# Mutating a minibinder against a DUF695 domain-containing protein

The target is a DUF695 domain-containing protein from Thermoleophilia.

Target sequence: MTDDEWRVEVELDEEEHGNALGERMRTTDLDEEARARLGRHAIVTRDGPRLFVYADRETRAREAERLIRELVAADGVDARVALTRWHPIEEAWKDASLPLPVDADERDAERARRDAAESAEAEREGEFDWHVRLELPGRGEAVELEHRLEAEGVPVSRRWRYLLAGALTEERAEALAQRLRADAPAGTEVSVEVNPSDLPSPLFVFLGARG

Starting binder sequence: GTTDLISVTEDDEITGYRFTFKLVKNVLKNSGEIIYYLTIIIEDEDGRQLVPERALTLEEKDEMTEEYLRESAKLLAKLFRSPKFRKRFFRRWR

Folding the sequences together gives this model.
């Protein structure tokens, strides 16, 4: 309910036709009427033969959908156009006709089920909310520490002389960091980093933080 | 025609990812009207784009300074160190 996000999805049958349309929309190189219909806050992305237009209101999304259908028809390009809506509890894009749960009990039940599933997945895959970031003096030291942490059951990833070790909680991350500051090779930089558990609306992540 | 007014690139040595933020000016051919938009490009260490290039039309360009874009790129780079954040990012913002 607090996140009302809409997306027009366009799948073109040829990438080259999608390149031209996508570039016109991405750069807003449209006539004045078309730009007004697209809206000032639309975010446009293109992924091969797919084009996505994000909007923060249903009316904006439906107008963008109409514009897209007109442009596709005018260009003679074969395309599939769909309107979807972000389901904030299932965290998935769903067909725009699917109602969102409005009953507080339904929302709480869905959230609890999703949270339980995500917690189980995070523990299974080692995708925790917290990391200890390590920068070792060299690759050899990082490889040795990586092996030690793996032997201790600590989820860790390494690139060159850098390590990221996962932890379920801030307390566990701080404890691990404190131990490593004492035990790691001299010159090792250690810091605790939080992985964000949520983000602002995709329409305004870093670009809309001011609005 | 388009012109890149600001282009900042942040390379994160921990992940190997590259983050590019651009402020772009487009002077429309028919009207001469000036449109500004922000573009974000995220690449892996092999130069392959991880997500489609994004574009957002701006209401005001004056707050899009080089410093602001560079700090935004650094923040995004830090967030992309998290596999959980990457999964949520790709799921929500293709």
């Amino acid at each position: 309910m607090t996140d009302d996000e809409w997306r027009v999805e366009v799948e073109l049958d040829e990438e080259e036709h999608g390149n031209a349309l996508g570039e016109r929309m991405r750069t807003t190189d449209l006539d004045e009427e078309a730009r007004a219909r697209l809206g000032r806050h639309a975010i446009v992305t293109r992924d091969g033969p797919r084009l996505f237009v994000y909007a923060d209101r249903e009316t904006r999304a439906r107008e963008a959908e109409r514009l897209i259908r007109e442009l596709v028809a005018a260009d003679g390009v074969d395309a599939r156009v769909a309107l979807t809506r972000w389901h904030p509890i299932e965290e998935a894009w769903k067909d725009a006709s699917l109602p969102l749960p409005v009953d507080a009990d339904e929302r709480d039940a869905e959230r609890a089920r999703r949270d339980a599933a995500e917690s189980a997945e995070a523990e299974r895959e080692g995708e925790f909310d917290w990391h200890v970031r390590l920068e070792l003096p060299g690759r050899g030291e990082a490889v040795e520490l990586e092996h030690r942490l793996e032997a201790e059951g600590v989820p860790v990833s390494r690139r060159w002389r850098y390590l990221l070790a996962g932890a379920l909680t801030e307390e566990r991350a701080e404890a691990l960091a404190q131990r490593l500051r004492a035990d790691a090779p001299a010159g090792t930089e250690v810091s605790v980093e939080v992985n964000p558990s949520d983000l602002p609306s995709p329409l305004f992540v870093f670009l809309g933080a001011r609005g | 025609g388009t012109t890149d007014l600001i282009s900042v690139t942040e390379d994160d040595e921990i992940t190997g990812y590259r983050f590019t933020f651009k402020l772009v000016k487009n002077v429309l051919k028919n009207s001469g009207e000036i449109i500004y938009y922000l573009t974000i490009i995220i690449e892996d260490e092999d130069g392959r784009q991880l997500v489609p290039e994004r574009a957002l039309t701006l209401e005001e360009k004056d707050e899009m300074t080089e410093e602001y874009l560079r700090e935004s790129a650094k923040l995004l780079a830090k967030l992309f160190r998290s596999p959980k954040f990457r999964k949520r990012f790709f799921r929500r913002w293709r």

All structures and binding outcomes here are computer predictions, not measurements.

## E33R

What happens to binding if we go with E33R?

Prediction: Binding gets weaker. Glu33, on the binder's third strand, lies near the target's like-charged Glu32. Reversing the charge might seem helpful, but the arginine mutant has no reliably modelled placement, so contacts cannot explain the loss. The starting binder remains the parent sequence.

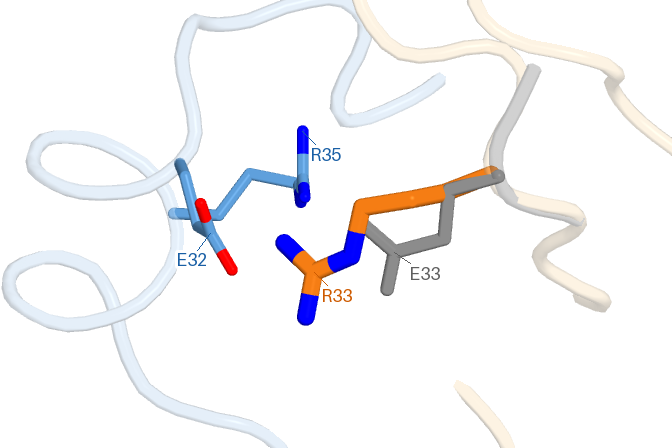
E33R overlaid on the earlier pose near target Glu32 and Arg35, with the old side chain gray, the new one orange and target residues blue. Here and below, any dashes link polar atoms that lie close in one sampled model; only those that persist from model to model count as bonds in the text.

## R94T

Is R94T a gain-of-affinity substitution?

Prediction: Yes, affinity improves greatly. The binder's terminal Arg94 rests on target Phe52 and makes backbone hydrogen bonds to Thr45 and Tyr54, but sits near the positive Arg50. Threonine settles against target Asp47 instead. Binder Leu50 also gains contact with target Thr45 and Asp47, and binder Asn26 bonds to the backbone of target Arg26. Easing charge repulsion in this arrangement may contribute, as may the new contacts. R94T joins the parent sequence.

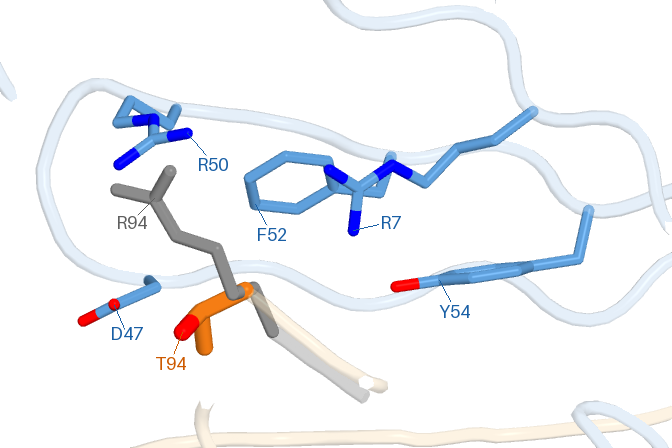
R94T with target Arg7, Asp47, Arg50, Phe52 and Tyr54.

## E33A

Can E33A be regarded as beneficial for engagement of the target?

Prediction: No, it is highly detrimental. In the current parent sequence, Glu33 forms salt bridges with target Arg35 and Arg40. Alanine makes no lasting contact, and the binder moves. With both alanine and arginine faring poorly, this position probably needs its negative charge. The mutation is dropped.

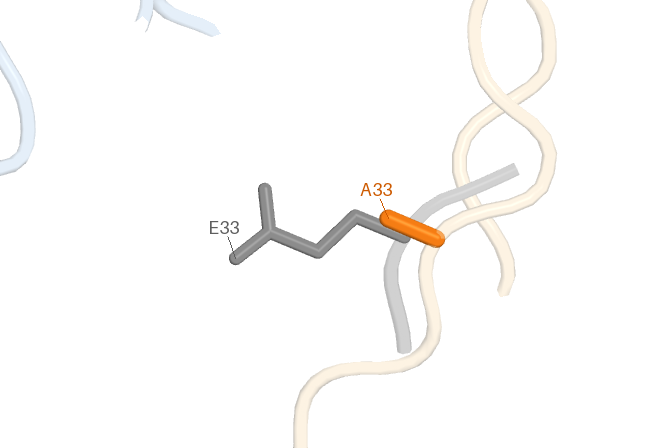
E33A, with the old binder overlaid on the new pose and no target residue near enough to draw.

## E53K/K84R

What does E53K/K84R do to binding?

Prediction: Nothing really; it is roughly unchanged. On the binder's fourth strand, Lys53 trades the glutamate's salt bridge with target Arg26 for one with Glu32, close to the like-charged Arg35. Its backbone still pairs with target Val44. On the binder's third helix, Arg84 keeps the lysine's bridge to target Asp129 and adds Glu118. The binder repositions, and gains and losses may cancel. The parent sequence stays.

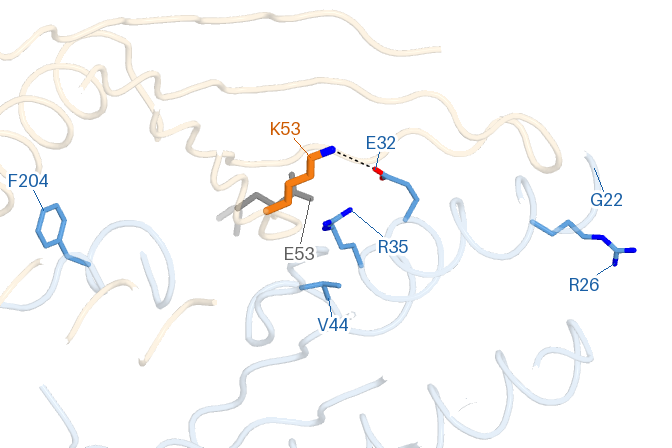
E53K with target Arg26, Glu32, Arg35 and Val44.

## R81E

Is R81E a gain-of-affinity substitution?

Prediction: No, it sharply reduces affinity. Arg81, on the binder's second helix, bridges to target Glu193 and leans on Leu164, despite the nearby Arg133. The mutant cannot be placed with confidence. A glutamate would plausibly turn the attraction to Glu193 into repulsion. Arg81 stays.

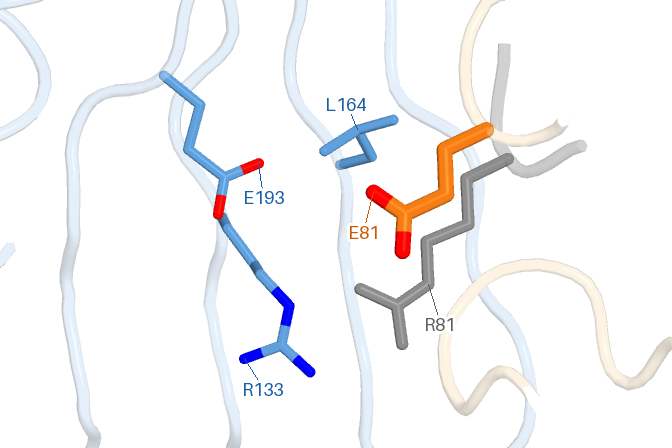
R81E with target Arg133, Leu164 and Glu193.

## N26D/R92S

Can N26D/R92S be regarded as beneficial for target engagement?

Prediction: No, it is strongly detrimental. Binder Asn26, on the second strand, hydrogen-bonds to the backbone of target Arg26. Binder Arg92, on the third helix, bridges to target Glu5, lies against Trp86 and makes backbone bonds to Tyr54 and Trp93. The mutant yields no dependable pose. Aspartate lacks asparagine's hydrogen-bond donor and serine lacks arginine's reach and charge, so either could be responsible. Neither is kept.

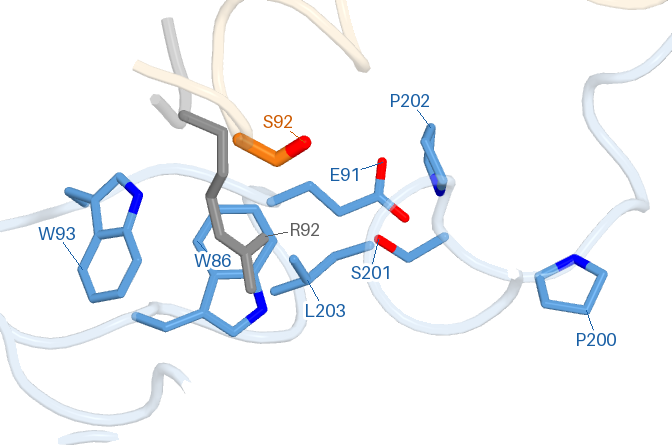
R92S with target Trp86, Glu91, Trp93 and Pro200 to Leu203.

## R54I/Y68N

What happens to binding if we go with R54I/Y68N?

Prediction: Binding gets weaker. Arg54, on the binder's fourth strand, lies against target Ile43, whereas isoleucine meets Thr45 in an altered pose. Tyr68, on the binder's second helix, grazes target Phe206, and asparagine loses that touch. Reduced cover of these hydrophobic residues may be the cost, though the two effects cannot be separated. The parent sequence stays.

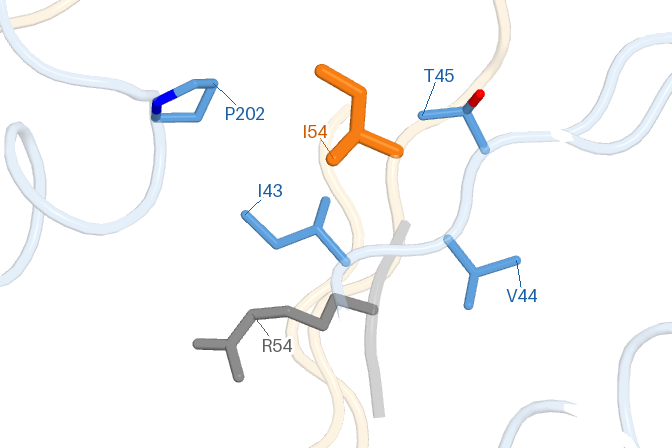
R54I with target Ile43, Val44 and Thr45, the old binder overlaid on the new pose.

## V51P/L56K

Is V51P/L56K a gain-of-affinity substitution?

Prediction: No, affinity falls steeply. Val51, on the binder's fourth strand, pairs backbone to backbone with target Arg46. Proline, which has no amide hydrogen, loses this contact. Binder Leu56, in a loop, only brushes target His41 and Leu207, while lysine reaches Ile43 and Phe206 as the binder shifts. Broken strand pairing is a likely cause, but a charge beside hydrophobic residues could also hurt. Both mutations are dropped.

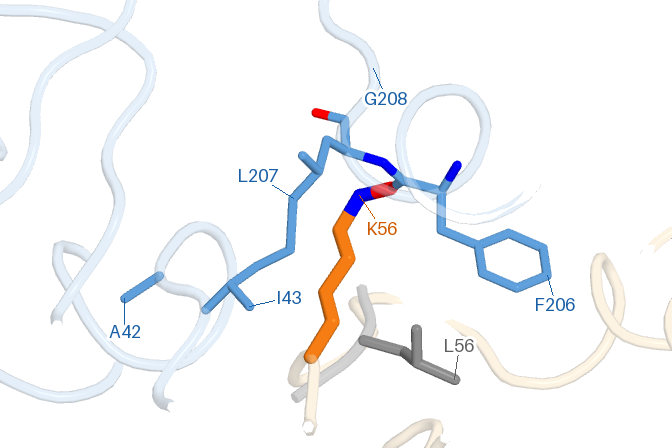
L56K with target Ile43, Phe206 and Leu207, the old binder overlaid on the new pose.

## R54S

Can R54S be regarded as beneficial for engagement of the target?

Prediction: No, it is very detrimental. Where binder Arg54 rests on target Ile43, serine only skims Ile43, Val44 and Thr45, and the binder slips into another position. Together with the isoleucine mutant, this suggests that arginine's long side chain is useful here. Arg54 stays.

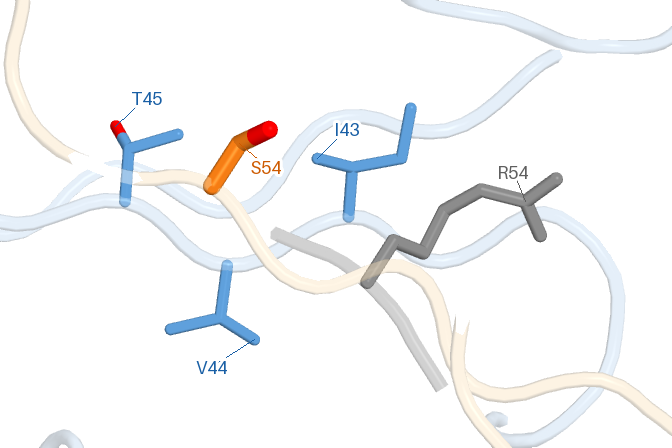
R54S with target Ile43, Val44 and Thr45, the old binder overlaid on the new pose.

## L75Q/W93F

What happens to binding with L75Q/W93F?

Prediction: Binding gets much weaker. Position 75, on the binder's second helix, has no persistent target contact as leucine or glutamine. Trp93, on its third helix, nestles among target Ile43, Tyr54, Ser201, Leu203 and Phe204, with a backbone bond to Tyr54. Phenylalanine retains only the packing against Tyr54, and the pose changes. The smaller ring is the likelier culprit, although Gln75 could disturb the binder's fold. Neither is kept.

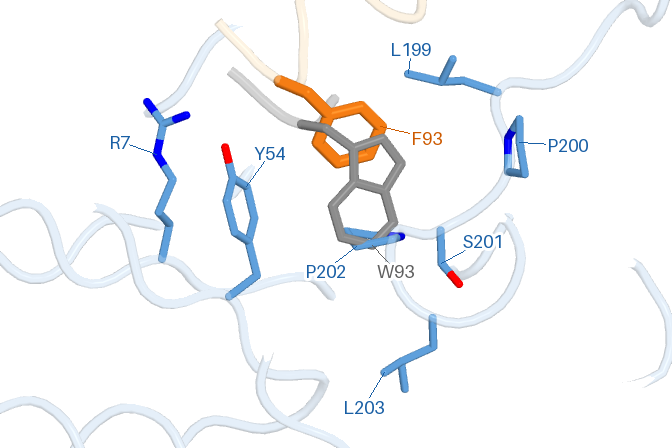
W93F in the double mutant, with target Arg7, Tyr54 and Leu199 to Leu203.

## W93F

Is W93F alone a gain-of-affinity substitution?

Prediction: No, it greatly reduces affinity. Binder Phe93 touches target Tyr54 and Pro202 but gives up tryptophan's other contacts, and the binder again moves. This mutation is therefore enough for a large predicted loss without L75Q, probably because one ring cannot span a site that suits two. Trp93 stays.

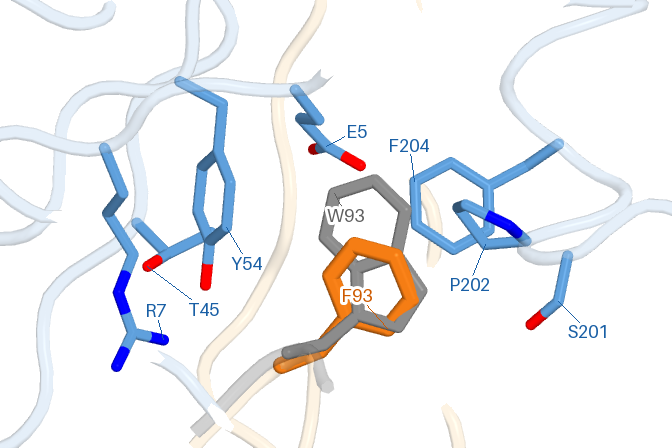
W93F with target Thr45, Tyr54, Ser201, Pro202 and Phe204.

## R88K/W93M

Can R88K/W93M be regarded as beneficial for target engagement?

Prediction: No, it is detrimental. On the binder's third helix, Lys88 exchanges arginine's hydrogen bond to the target's Ser197 backbone for a salt bridge with Glu91. Binder Met93 keeps the backbone bond to target Tyr54 and touches Tyr54 and Leu203, a smaller patch than tryptophan covers. The loss is milder than with W93F, perhaps because methionine is flexible, but Lys88's share is unknown. The parent sequence stays.

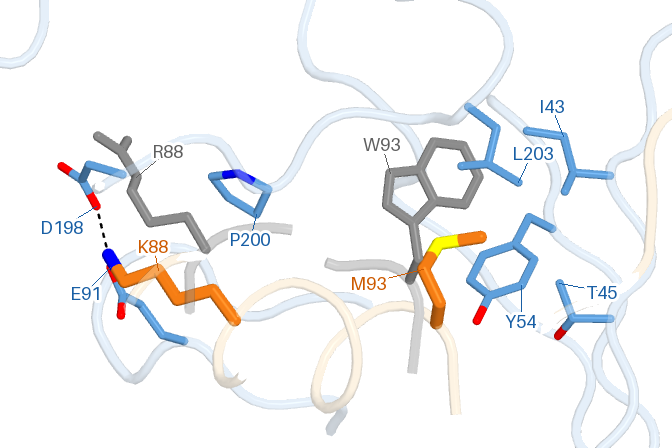
R88K/W93M with target Ile43, Tyr54, Glu91 and Leu203.

## R88W

What happens to binding if we go with R88W?

Prediction: Binding weakens greatly. Binder Trp88 loses arginine's bond to the target's Ser197 backbone and finds no stable partner. The binder shifts, and its Glu33 parts from target Arg35. Since lysine does find a partner here, the site appears to suit a flexible, positive side chain better than a bulky ring. The mutation is dropped.

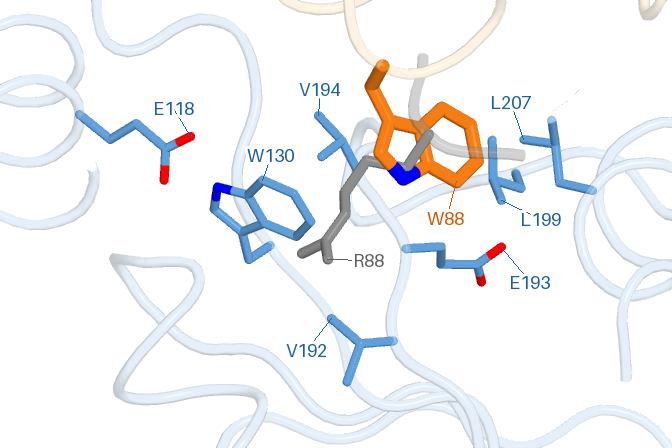
R88W with target Glu118, Trp130, Glu193 and Leu199.

## P52M/K84F

Is P52M/K84F a gain-of-affinity substitution?

Prediction: Yes, affinity improves greatly. Met52, on the binder's fourth strand, lies against target Thr45 as proline does. Binder Phe84 gives up lysine's salt bridge with target Asp129 and makes no consistent contact. In the resulting pose, binder Arg54 bonds to the target's His41 backbone and binder Trp93 makes a backbone bond to target Thr45, while binder Glu13 leaves target Arg159 and Tyr162.

The mutated residues' own contacts do not explain the gain. Replacing proline may let the strand sit better, but neither mutation is tested alone. Both join the parent sequence.

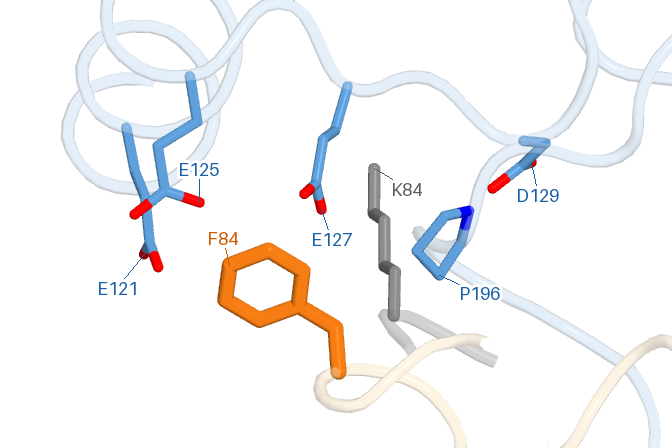
K84F with target Glu121, Glu125, Glu127, Asp129 and Pro196.

## E53D/T94R

Can E53D/T94R be regarded as beneficial for engagement of the target?

Prediction: No, it is inconsequential. Binder Asp53 preserves the salt bridge with target Arg26 and the backbone pairing with Val44. Binder Arg94 rests on target Asp47 like threonine, though without its backbone bond to Arg50. Arginine's return brings no evident penalty in this pair, so threonine's earlier advantage may depend on the surrounding pose. The parent sequence stays.

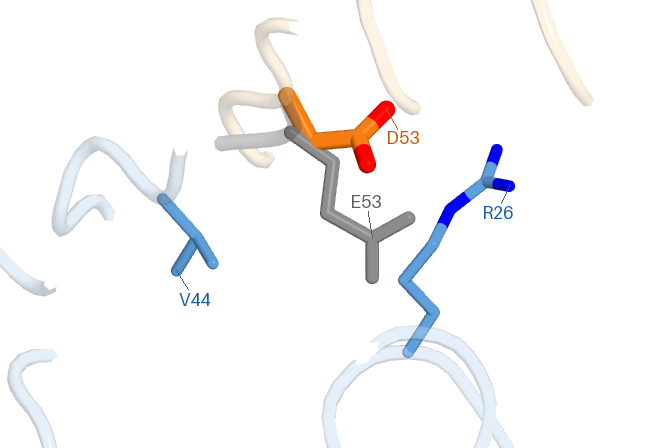
E53D with target Arg26 and Val44.

## The P52M/K84F/R94T design

The best design carries P52M/K84F/R94T. It has a confidently modelled interface and is predicted to bind far better than the starting binder.

Final binder sequence: GTTDLISVTEDDEITGYRFTFKLVKNVLKNSGEIIYYLTIIIEDEDGRQLVMERALTLEEKDEMTEEYLRESAKLLAKLFRSPFFRKRFFRRWT

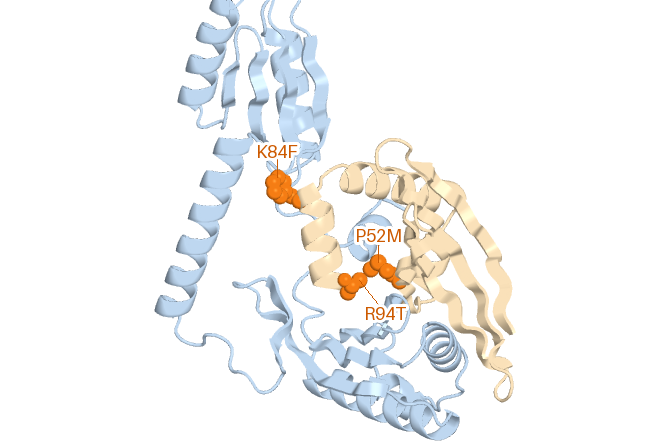
The final complex, with the target pale blue, the binder pale orange and side chains that differ from the start as orange spheres.

## What does this target want from a binder?

The predictions favor a binder strand whose Val51 and position 53 pair with the backbones of target Arg46 and Val44, with a long Arg54 over target Ile43. They also favor tryptophan at binder position 93, against target Ile43, Thr45, Tyr54 and Ser201. In the final model, binder Phe21, Met64 and Tyr68 cover target Phe206, and binder Arg92 lies against target Trp86 and Trp93.

Among the binder's charges, the predictions support an acidic residue at 33, facing target Arg35, and arginines at 81 and 88, the latter finally bridging to target Glu91. Met52 and Phe84 are favored as a pair, and Thr94 helps in at least one context, while positions 53 and 84 appear tolerant of change.

The predictions argue against shrinking binder residues 54 or 93, removing the acid at 33, reversing the charge at 81 or putting tryptophan at 88. Proline at 51 and the loss of Asn26, Tyr68 or Arg92 are also suspect, though each is seen only in a double mutant.